# Mutating a nanobody against a DUF3606 protein

The target was a DUF3606 domain-containing protein from Erwiniaceae.

Target sequence: MKNPIQRRSPDDLSQVEIREQWQITYWTQELRTTQERLTRAIRERGPTTEQVRDWLEQNPPPRRPTQTSNGIKG

Starting nanobody, numbered sequentially along the chain: EVQLVESGGGLVQAGGFLRLSCELRGSSSGLFAVAWFRQAPGKEREFVAGMGVRAYYAEFVKGRFTISRDNAKSTVYLQMSSLKPEDTAIYFCARLKRGYDYSDPDDYDYWGRGTQVTVSS

Predicted complex (target, then binder):
């Protein structure tokens, strides 16, 4: 646990909402991506988790030398 | 109101297989993260596996268990293989209410009553 103030999880994992910081934190970790890419995926494909995952797979990020990884254990 | 109902437990010999089910009832909308915990006698509950958008596993699982989800049935499964006597425990499923660290039982708001798994040597 890295940020106890952000102790919320989404009520519906079938929709990617990123209106608040705790949602951004959740979804960037869960989908291993960035806020900018989530925003683009939602705009270009749609807000469902499947739509966002499809967009992310079809639009792999450019190679990055040392981007921060999430603190996920698993 | 949300209810979690576990099933699939039983007595099995070491090396055997079981599939546990966790049905989420009382919710008509929303997809929630769900996890399996277990508790052996005299021990604290410990995280086994969790299912958000992707699967998470405790280190002791080492590929022996697989968690999966069937959204049409509102059910999460734990497929257990290569069972050992030390896997003997009551297995609980729970719904994540907050956070993104699946291993902390204090972050779960609804718990099932548990299903007993007993692995004989």
């Amino acid at each position: 646990m890295k940020n106890p103030i952000q102790r919320r999880s989404p009520d519906d994992l079938s929709q990617v909402e990123i209106r608040e910081q705790w949602q951004i934190t959740y979804w960037t970790q869960e989908l291993r991506t960035t806020q900018e890419r989530l925003t683009r995926a939602i705009r270009e494909r749609g807000p469902t988790t499947e739509q966002v995952r499809d967009w992310l797979e079809q639009n792999p990020p450019p190679r990055r030398p040392t981007q921060t990884s999430n603190g996920i254990k698993g | 109101e949300v209810q979690l109902v576990e099933s699939g437990g039983g007595l099995v010999q070491a090396g055997g297989f079981l599939r546990l089910s966790c049905e989420l009832r009382g919710s008509s909308s929303g997809l929630f993260a769900v996890a399996w915990f277990r508790q052996a006698p005299g021990k604290e509950r410990e995280f086994v596996a969790g299912m958000g958008v992707r699967a998470y596993y405790a280190e002791f699982v080492k590929g022996r268990f697989t968690i999966s989800r069937d959204n049409a049935k509102s059910t999460v499964y734990l497929q257990m293989s290569s069972l050992k006597p030390e896997d003997t425990a009551i297995y609980f499923c729970a719904r994540l209410k907050r956070g993104y660290d699946y291993s902390d039982p204090d972050d779960y708001d609804y718990w099932g009553r548990g299903t007993q798994v007993t692995v004989s040597s």

All structures and binding effects below are computed estimates, presumably reasonable but never measured.

## Variant 1: F32→V/D107→S

The predicted effect of F32→V/D107→S on binding, judged against the starting design, was an improvement. The starting nanobody could not be placed reliably on the target, but this variant could. In CDR1, V32 grazed target D11 and L13, while S107 in CDR3 made no lasting contact. These faint contacts do not explain the gain. Both mutations were carried forward.

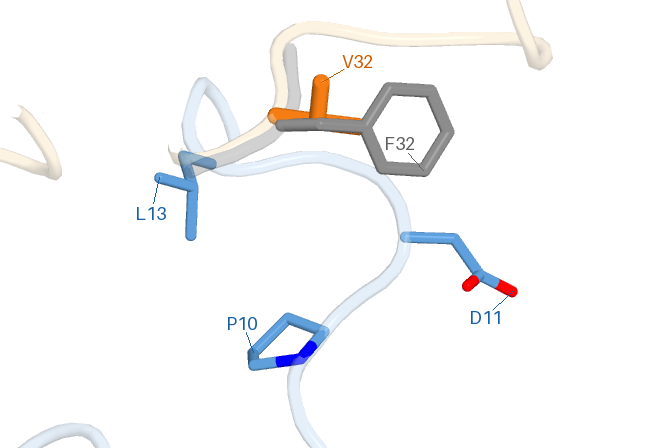
F32→V beside target P10, D11 and L13, with the old side chain in gray, the new one in orange and target residues in blue. Only one of the repeated predictions is pictured each time, with dashes for its possible hydrogen bonds; the description keeps to bonds found in a majority of the models.

## Variant 2: R98→G/G99→A/Y102→M

In this binder, R98→G/G99→A/Y102→M sharply reduced predicted binding. Beforehand, these CDR3 residues had bridged two parts of the target: R98 brushed its R7–S9 loop, the G99 backbone hydrogen-bonded to its S9, and Y102 hydrogen-bonded to its helical Y26 and E30. Afterward, no reliable placement emerged. Losing the tyrosine hydroxyl or shifting the flexible glycine may have unsettled CDR3. The variant was dropped.

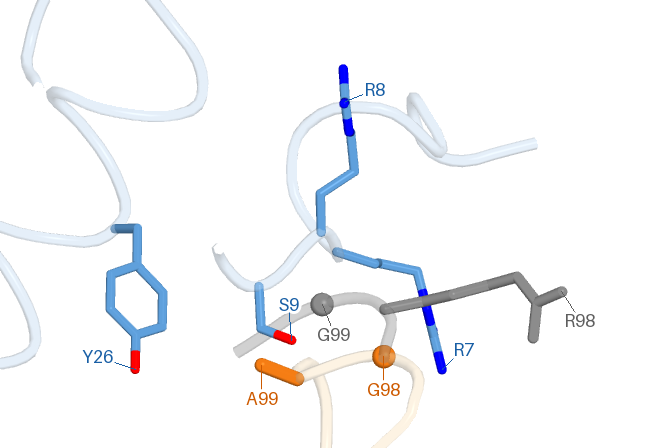
G99→A and R98→G near target R7, R8, S9 and Y26.

## Variant 3: V32→R/G99→Q/Y102→W

The takeaway for V32→R/G99→Q/Y102→W was that modelled binding improved greatly. Binder R32 packed against target D11, plausibly suiting that acid better than valine had. Q99 lay against target Q6 and R8, replacing glycine's backbone bond to S9. W102 made no stable contact, so the old tyrosine's hydrogen bonds were dispensable here.

Elsewhere, binder L31 gained packing with target S14, and binder V53 traded contacts with target E30, T49 and R53 for L13 and Y26. All three mutations were kept.

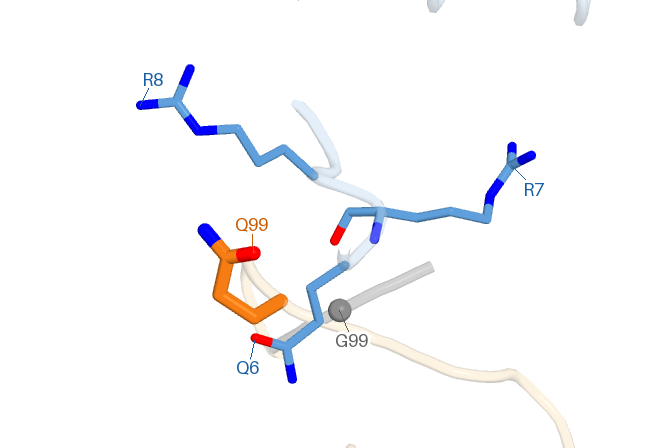
G99→Q near target Q6, R7 and R8, with the old binder laid onto the new pose.

## Variant 4: R98→P/Q99→S

For R98→P/Q99→S, the predicted verdict was an impaired binder. P98 preserved the backbone hydrogen bond with target S9 but lost arginine's salt bridge to target D11. S99 only skimmed target R7, where glutamine had packed against Q6 and R8. The shorter side chains probably left this loop less supported, and neither was retained.

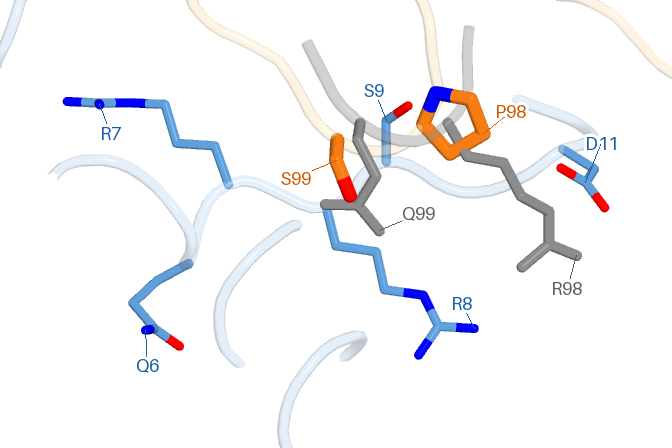
R98→P and Q99→S beside target Q6, R7, R8, S9 and D11.

## Variant 5: L31→H/Y100→E/S107→D

The L31→H/Y100→E/S107→D mutations severely compromised predicted affinity. E100 formed a salt bridge with target R7 and touched K2, but gave up tyrosine's backbone bond to R7 and its packing against R8 and S9. H31 kept the backbone pairing with target L13, yet lost the packing there and a hydrogen bond to D12. D107 found no steady partner, and binder R98 lost its salt bridge to target D11. The new charge pair apparently could not offset these losses, and the variant was discarded.

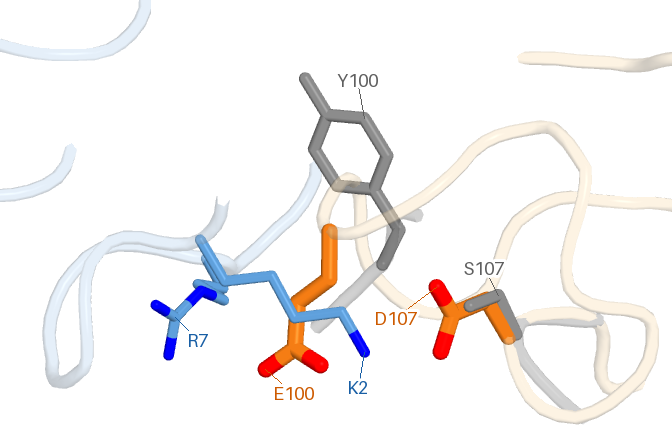
Y100→E and S107→D near target K2 and R7, with the old binder superimposed on the new pose.

## Variant 6: R32→V/R54→T/L96→Q

Judged against the best design so far, the computed effect of R32→V/R54→T/L96→Q was a large reduction in binding. In CDR2, R54 had made a salt bridge to target E30 and hydrogen-bonded to its backbone, despite lying near the target's positive R32. T54 hardly reached E30, and binder V32 only brushed target D11 and L13. Loosening the hold on these acids likely outweighed Q96's new hydrogen bond to target S9. Variant 3 stayed ahead.

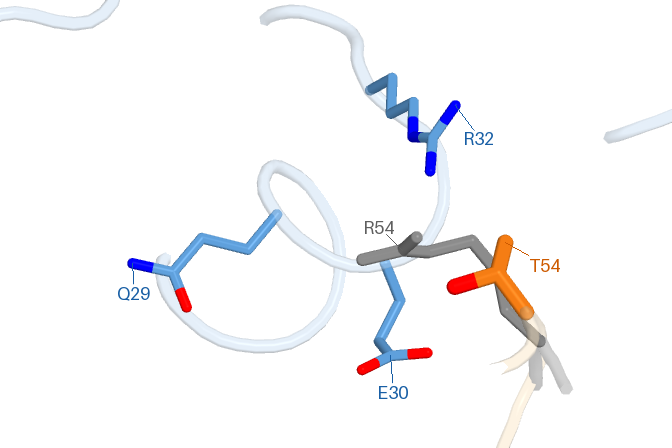
R54→T beside target Q29, E30 and R32.

## Variant 7: L31→Q/R54→Y/R98→H

In this nanobody, L31→Q/R54→Y/R98→H was predicted to weaken binding greatly. The two arginines had formed salt bridges with target E30 and D11, and the leucine had rested against target L13 and S14. Removing positive charge opposite both acids is a plausible cause, but the new complex was too uncertain for its contacts to be read. Nothing was carried forward.

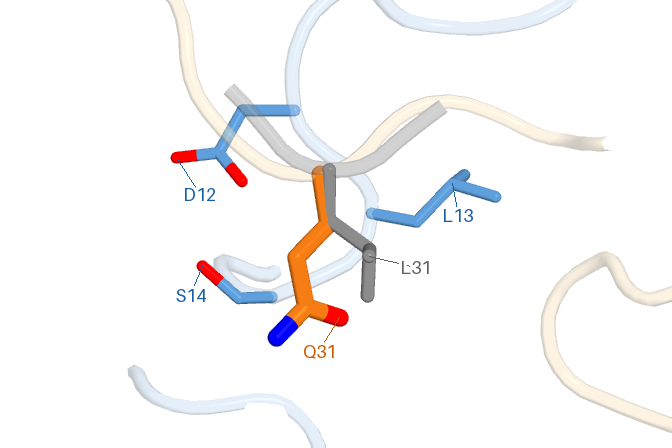
L31→Q near target D12, L13 and S14.

## Variant 8: V34→L/G52→A/S107→D

For V34→L/G52→A/S107→D, the upshot was better predicted binding. D107 now formed a salt bridge with target K2. It had not done so in variant 5, so that pairing seems to depend on its surroundings. In CDR1, L34 stayed clear of the target, as valine had.

In CDR2, A52 added light contact with target Y26 and E30. Neighbouring V53 left target L13 and Y26 and lost a backbone bond to R53, but regained its backbone bond to E30 and its packing against T49 and R53. The added methyl group may have helped reseat CDR2. This became the best design so far.

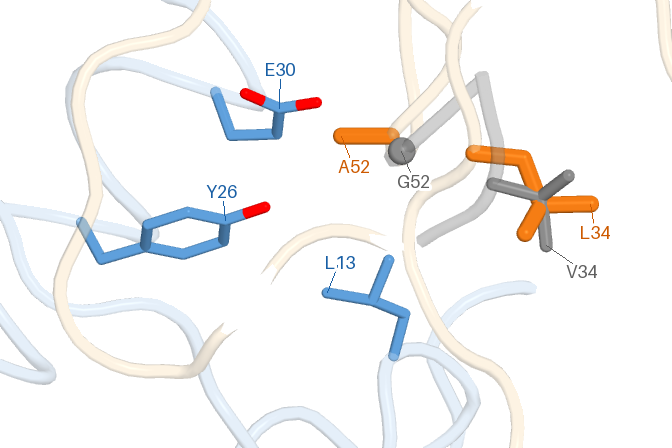
G52→A and V34→L, shown with target L13, Y26 and E30.

## Variant 9: A52→G/R54→F/Q99→S

The modelled verdict on A52→G/R54→F/Q99→S was a badly impaired binder. R54 had lain against target E30 and R32, with a backbone bond to E30, while A52 and Q99 had made only glancing contacts. The variant had no dependable pose. Phenylalanine may be poorly suited to that charged patch, though its effect cannot be separated from the other two mutations. All three were rejected.

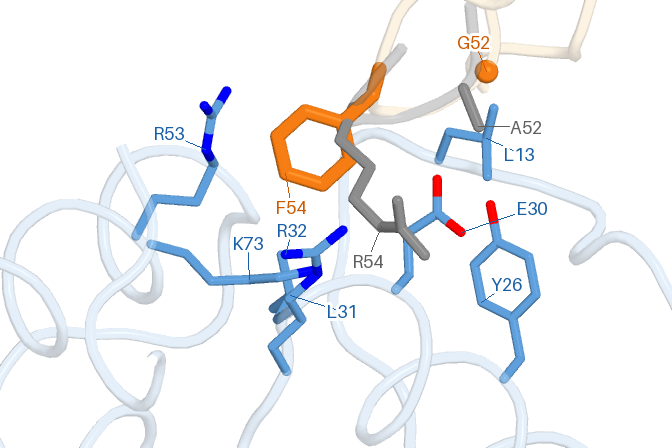
R54→F and A52→G near target L13, Y26, E30 and R32.

## Variant 10: L31→A/V53→I/Y100→F

The L31→A/V53→I/Y100→F mutations greatly lowered expected affinity. A31 preserved leucine's contacts. The larger I53 packed against target L13 and L31 in place of T49 and R53. F100 still touched target R7 but lost the backbone bond there, along with packing against R8 and S9. Even conservative swaps thus appeared to disturb the fit, and variant 8 remained in place.

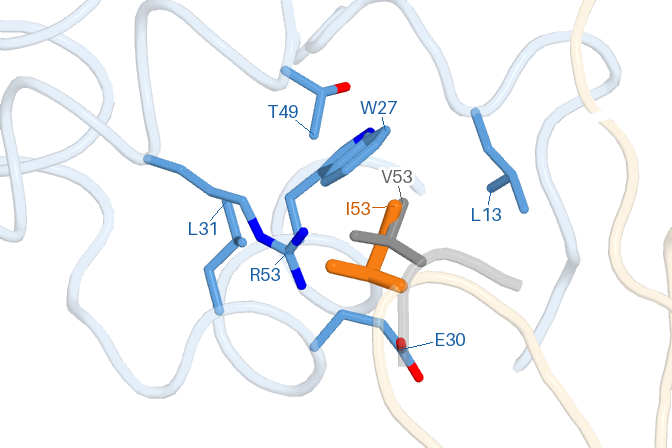
V53→I among target L13, W27, E30, L31, T49 and R53.

## Variant 11: L31→Y/Y56→Q/R98→S

Relative to the best design so far, the predicted effect of L31→Y/Y56→Q/R98→S was a reduction in binding. In CDR2, Y56 had both packed against and hydrogen-bonded to target E30, whereas Q56 did neither. S98 replaced the salt bridge to target D11 with a hydrogen bond. Y31 added packing with target S14, presumably too little to compensate. The variant was set aside.

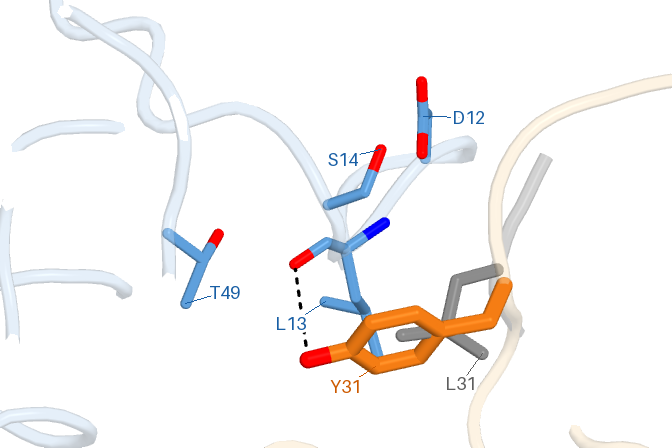
L31→Y near target D12, L13, S14 and T49.

## Variant 12: G30→Y/R98→Y/D107→Y

In this binder, G30→Y/R98→Y/D107→Y boosted computed binding. In CDR1, Y30 packed against target D11 and D12, which glycine had only grazed. Y98 lay against target P4, R7 and R8, and Y107 also met P4. Aromatic rings offer broad faces to proline and arginine, which may have repaid the loss of the old salt bridges to target D11 and K2.

Other residues filled in: binder R32 gained a salt bridge to target D11 and a hydrogen bond to the P10 backbone, while binder K97 took over the backbone pairing with target S9. Binder Y100 lost its backbone bond to target R7 and its packing against R8 and S9. All three new tyrosines were kept.

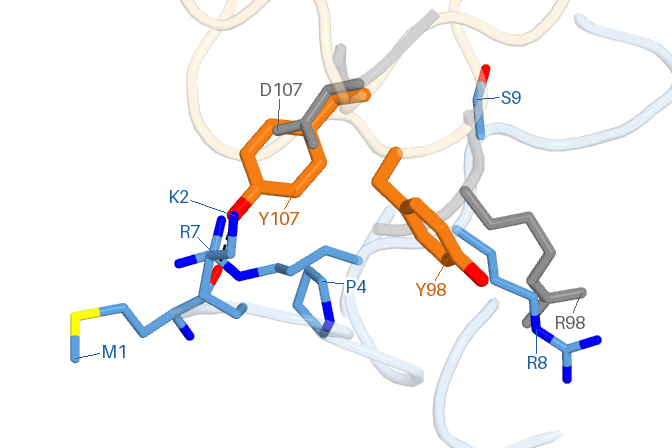
R98→Y and D107→Y near target K2, P4, R7 and R8, with the old binder laid onto the new pose.

## Variant 13: V53→I/Y56→H/Y100→W

The takeaway for V53→I/Y56→H/Y100→W was that predicted binding deteriorated sharply. I53 kept valine's contacts and added target L31. H56 retained the hydrogen bond to target E30 without the packing, and W100 exchanged target M1 for K2. Farther away, binder R32 lost its bonds to target P10 and D11, and binder Y98 came off target R7, suggesting that the altered shapes shifted the wider interface. None of the mutations was adopted.

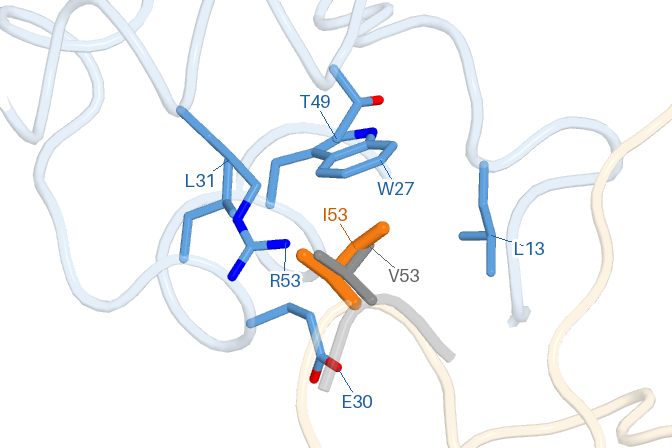
V53→I beside target W27, E30, L31, T49 and R53.

## Variant 14: L31→V/L96→S/Y100→V

For L31→V/L96→S/Y100→V, the computed verdict was a much weaker binder. V31 kept leucine's contacts and added a backbone bond to target D12. However, S96 lost a light touch on target S9, and V100 held target R7 without reaching M1. Hydrogen bonds from binder R32 to target P10 and from binder Q99 to target E30 also vanished. Smaller side chains may have braced the loops less well. Variant 12 stayed ahead.

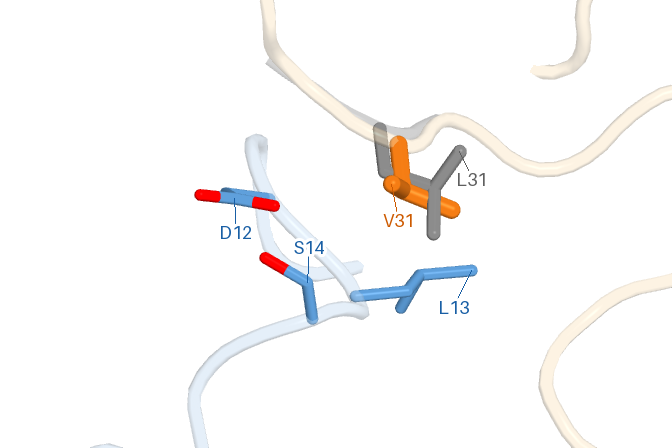
L31→V beside target D12, L13 and S14.

## Variant 15: Y30→H/V53→Y

The Y30→H/V53→Y mutations heavily compromised modelled affinity. H30 maintained tyrosine's packing and added a hydrogen bond to the target D11 backbone, but binder R32 lost its salt bridge to that residue. Y53 lost valine's packing against target R53 and its backbone bond to E30. Adjacent binder R54 also lost its backbone bond to target E30 and its packing against target R32. The bulky ring may have pushed CDR2 away from the helix. Both mutations were dropped.

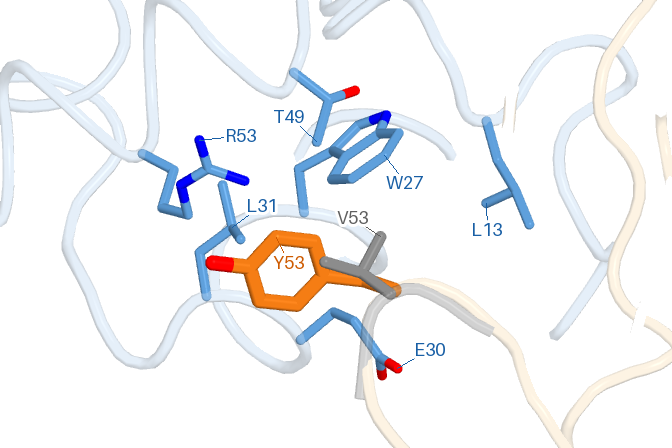
V53→Y among target W27, E30, L31, T49 and R53.

## Variant 16: R32→Y/Y98→G/Y107→F

Against the best design so far, the expected effect of R32→Y/Y98→G/Y107→F was a reduction in binding. Y32 still touched target D11 but lacked arginine's salt bridge and its bond to P10. G98 took over the backbone pairing with target S9 while giving up packing against P4, R7 and R8, and F107 scarcely reached target P4. Binder Q99 also lost its bonds to target R7 and Y26. New contacts, including a salt bridge from binder K97 to target D11, apparently fell short, and the variant was not kept.

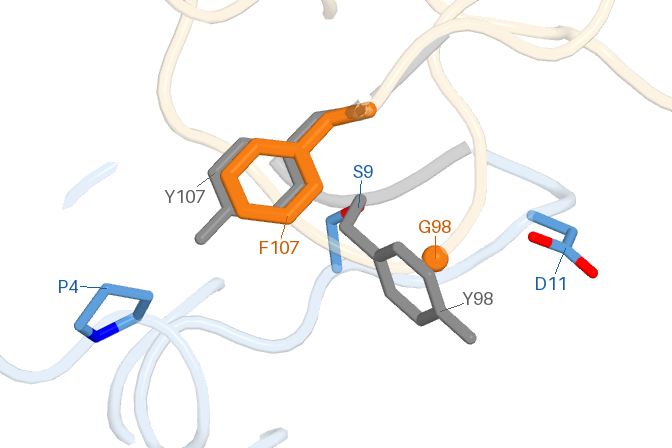
Y98→G and Y107→F near target P4, S9 and D11, with the old binder superimposed on the new pose.

## The resulting design

Variant 12 was best overall, with far better predicted binding than the start. Its net mutations were G30→Y/F32→R/V34→L/G52→A/R98→Y/G99→Q/Y102→W/D107→Y.

Final sequence: EVQLVESGGGLVQAGGFLRLSCELRGSSSYLRALAWFRQAPGKEREFVAGMAVRAYYAEFVKGRFTISRDNAKSTVYLQMSSLKPEDTAIYFCARLKYQYDWSDPDYYDYWGRGTQVTVSS

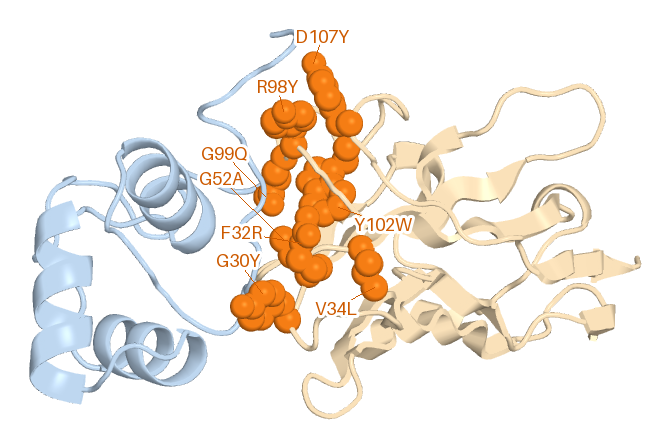
The final complex, with the target in pale blue, the binder in pale orange and side chains that differ from the start as orange spheres.

## What this target wants from a binder

The predictions favored a binder that held both the target's N-terminal loop and its helix around Y26–E30. Mutations always came in groups, so preferences at single positions are inferences.

Along target P10–S14, the favored CDR1 had tyrosine at 30 for packing, leucine at 31 with its backbone paired to target L13, and arginine at 32 opposite target D11. Along target M1–R8, the predictions favored tyrosine rings at binder 98, 100 and 107. The backbones of binder K97 and Q99 paired with target S9 and R7, and the polar Q99 also reached target Y26 and E30.

At the helix, the favored CDR2 had a compact valine at 53 against target W27, E30, T49 and R53, with arginine at 54 and tyrosine at 56 hydrogen-bonding to target E30.

The predictions argued against enlarging binder V53 or replacing binder L31, R54, Y56, L96 or Y100, since every variant that did so fared worse. They also disfavored leaving target D11 without a positive partner, although supplying one was not enough when other contacts were lost.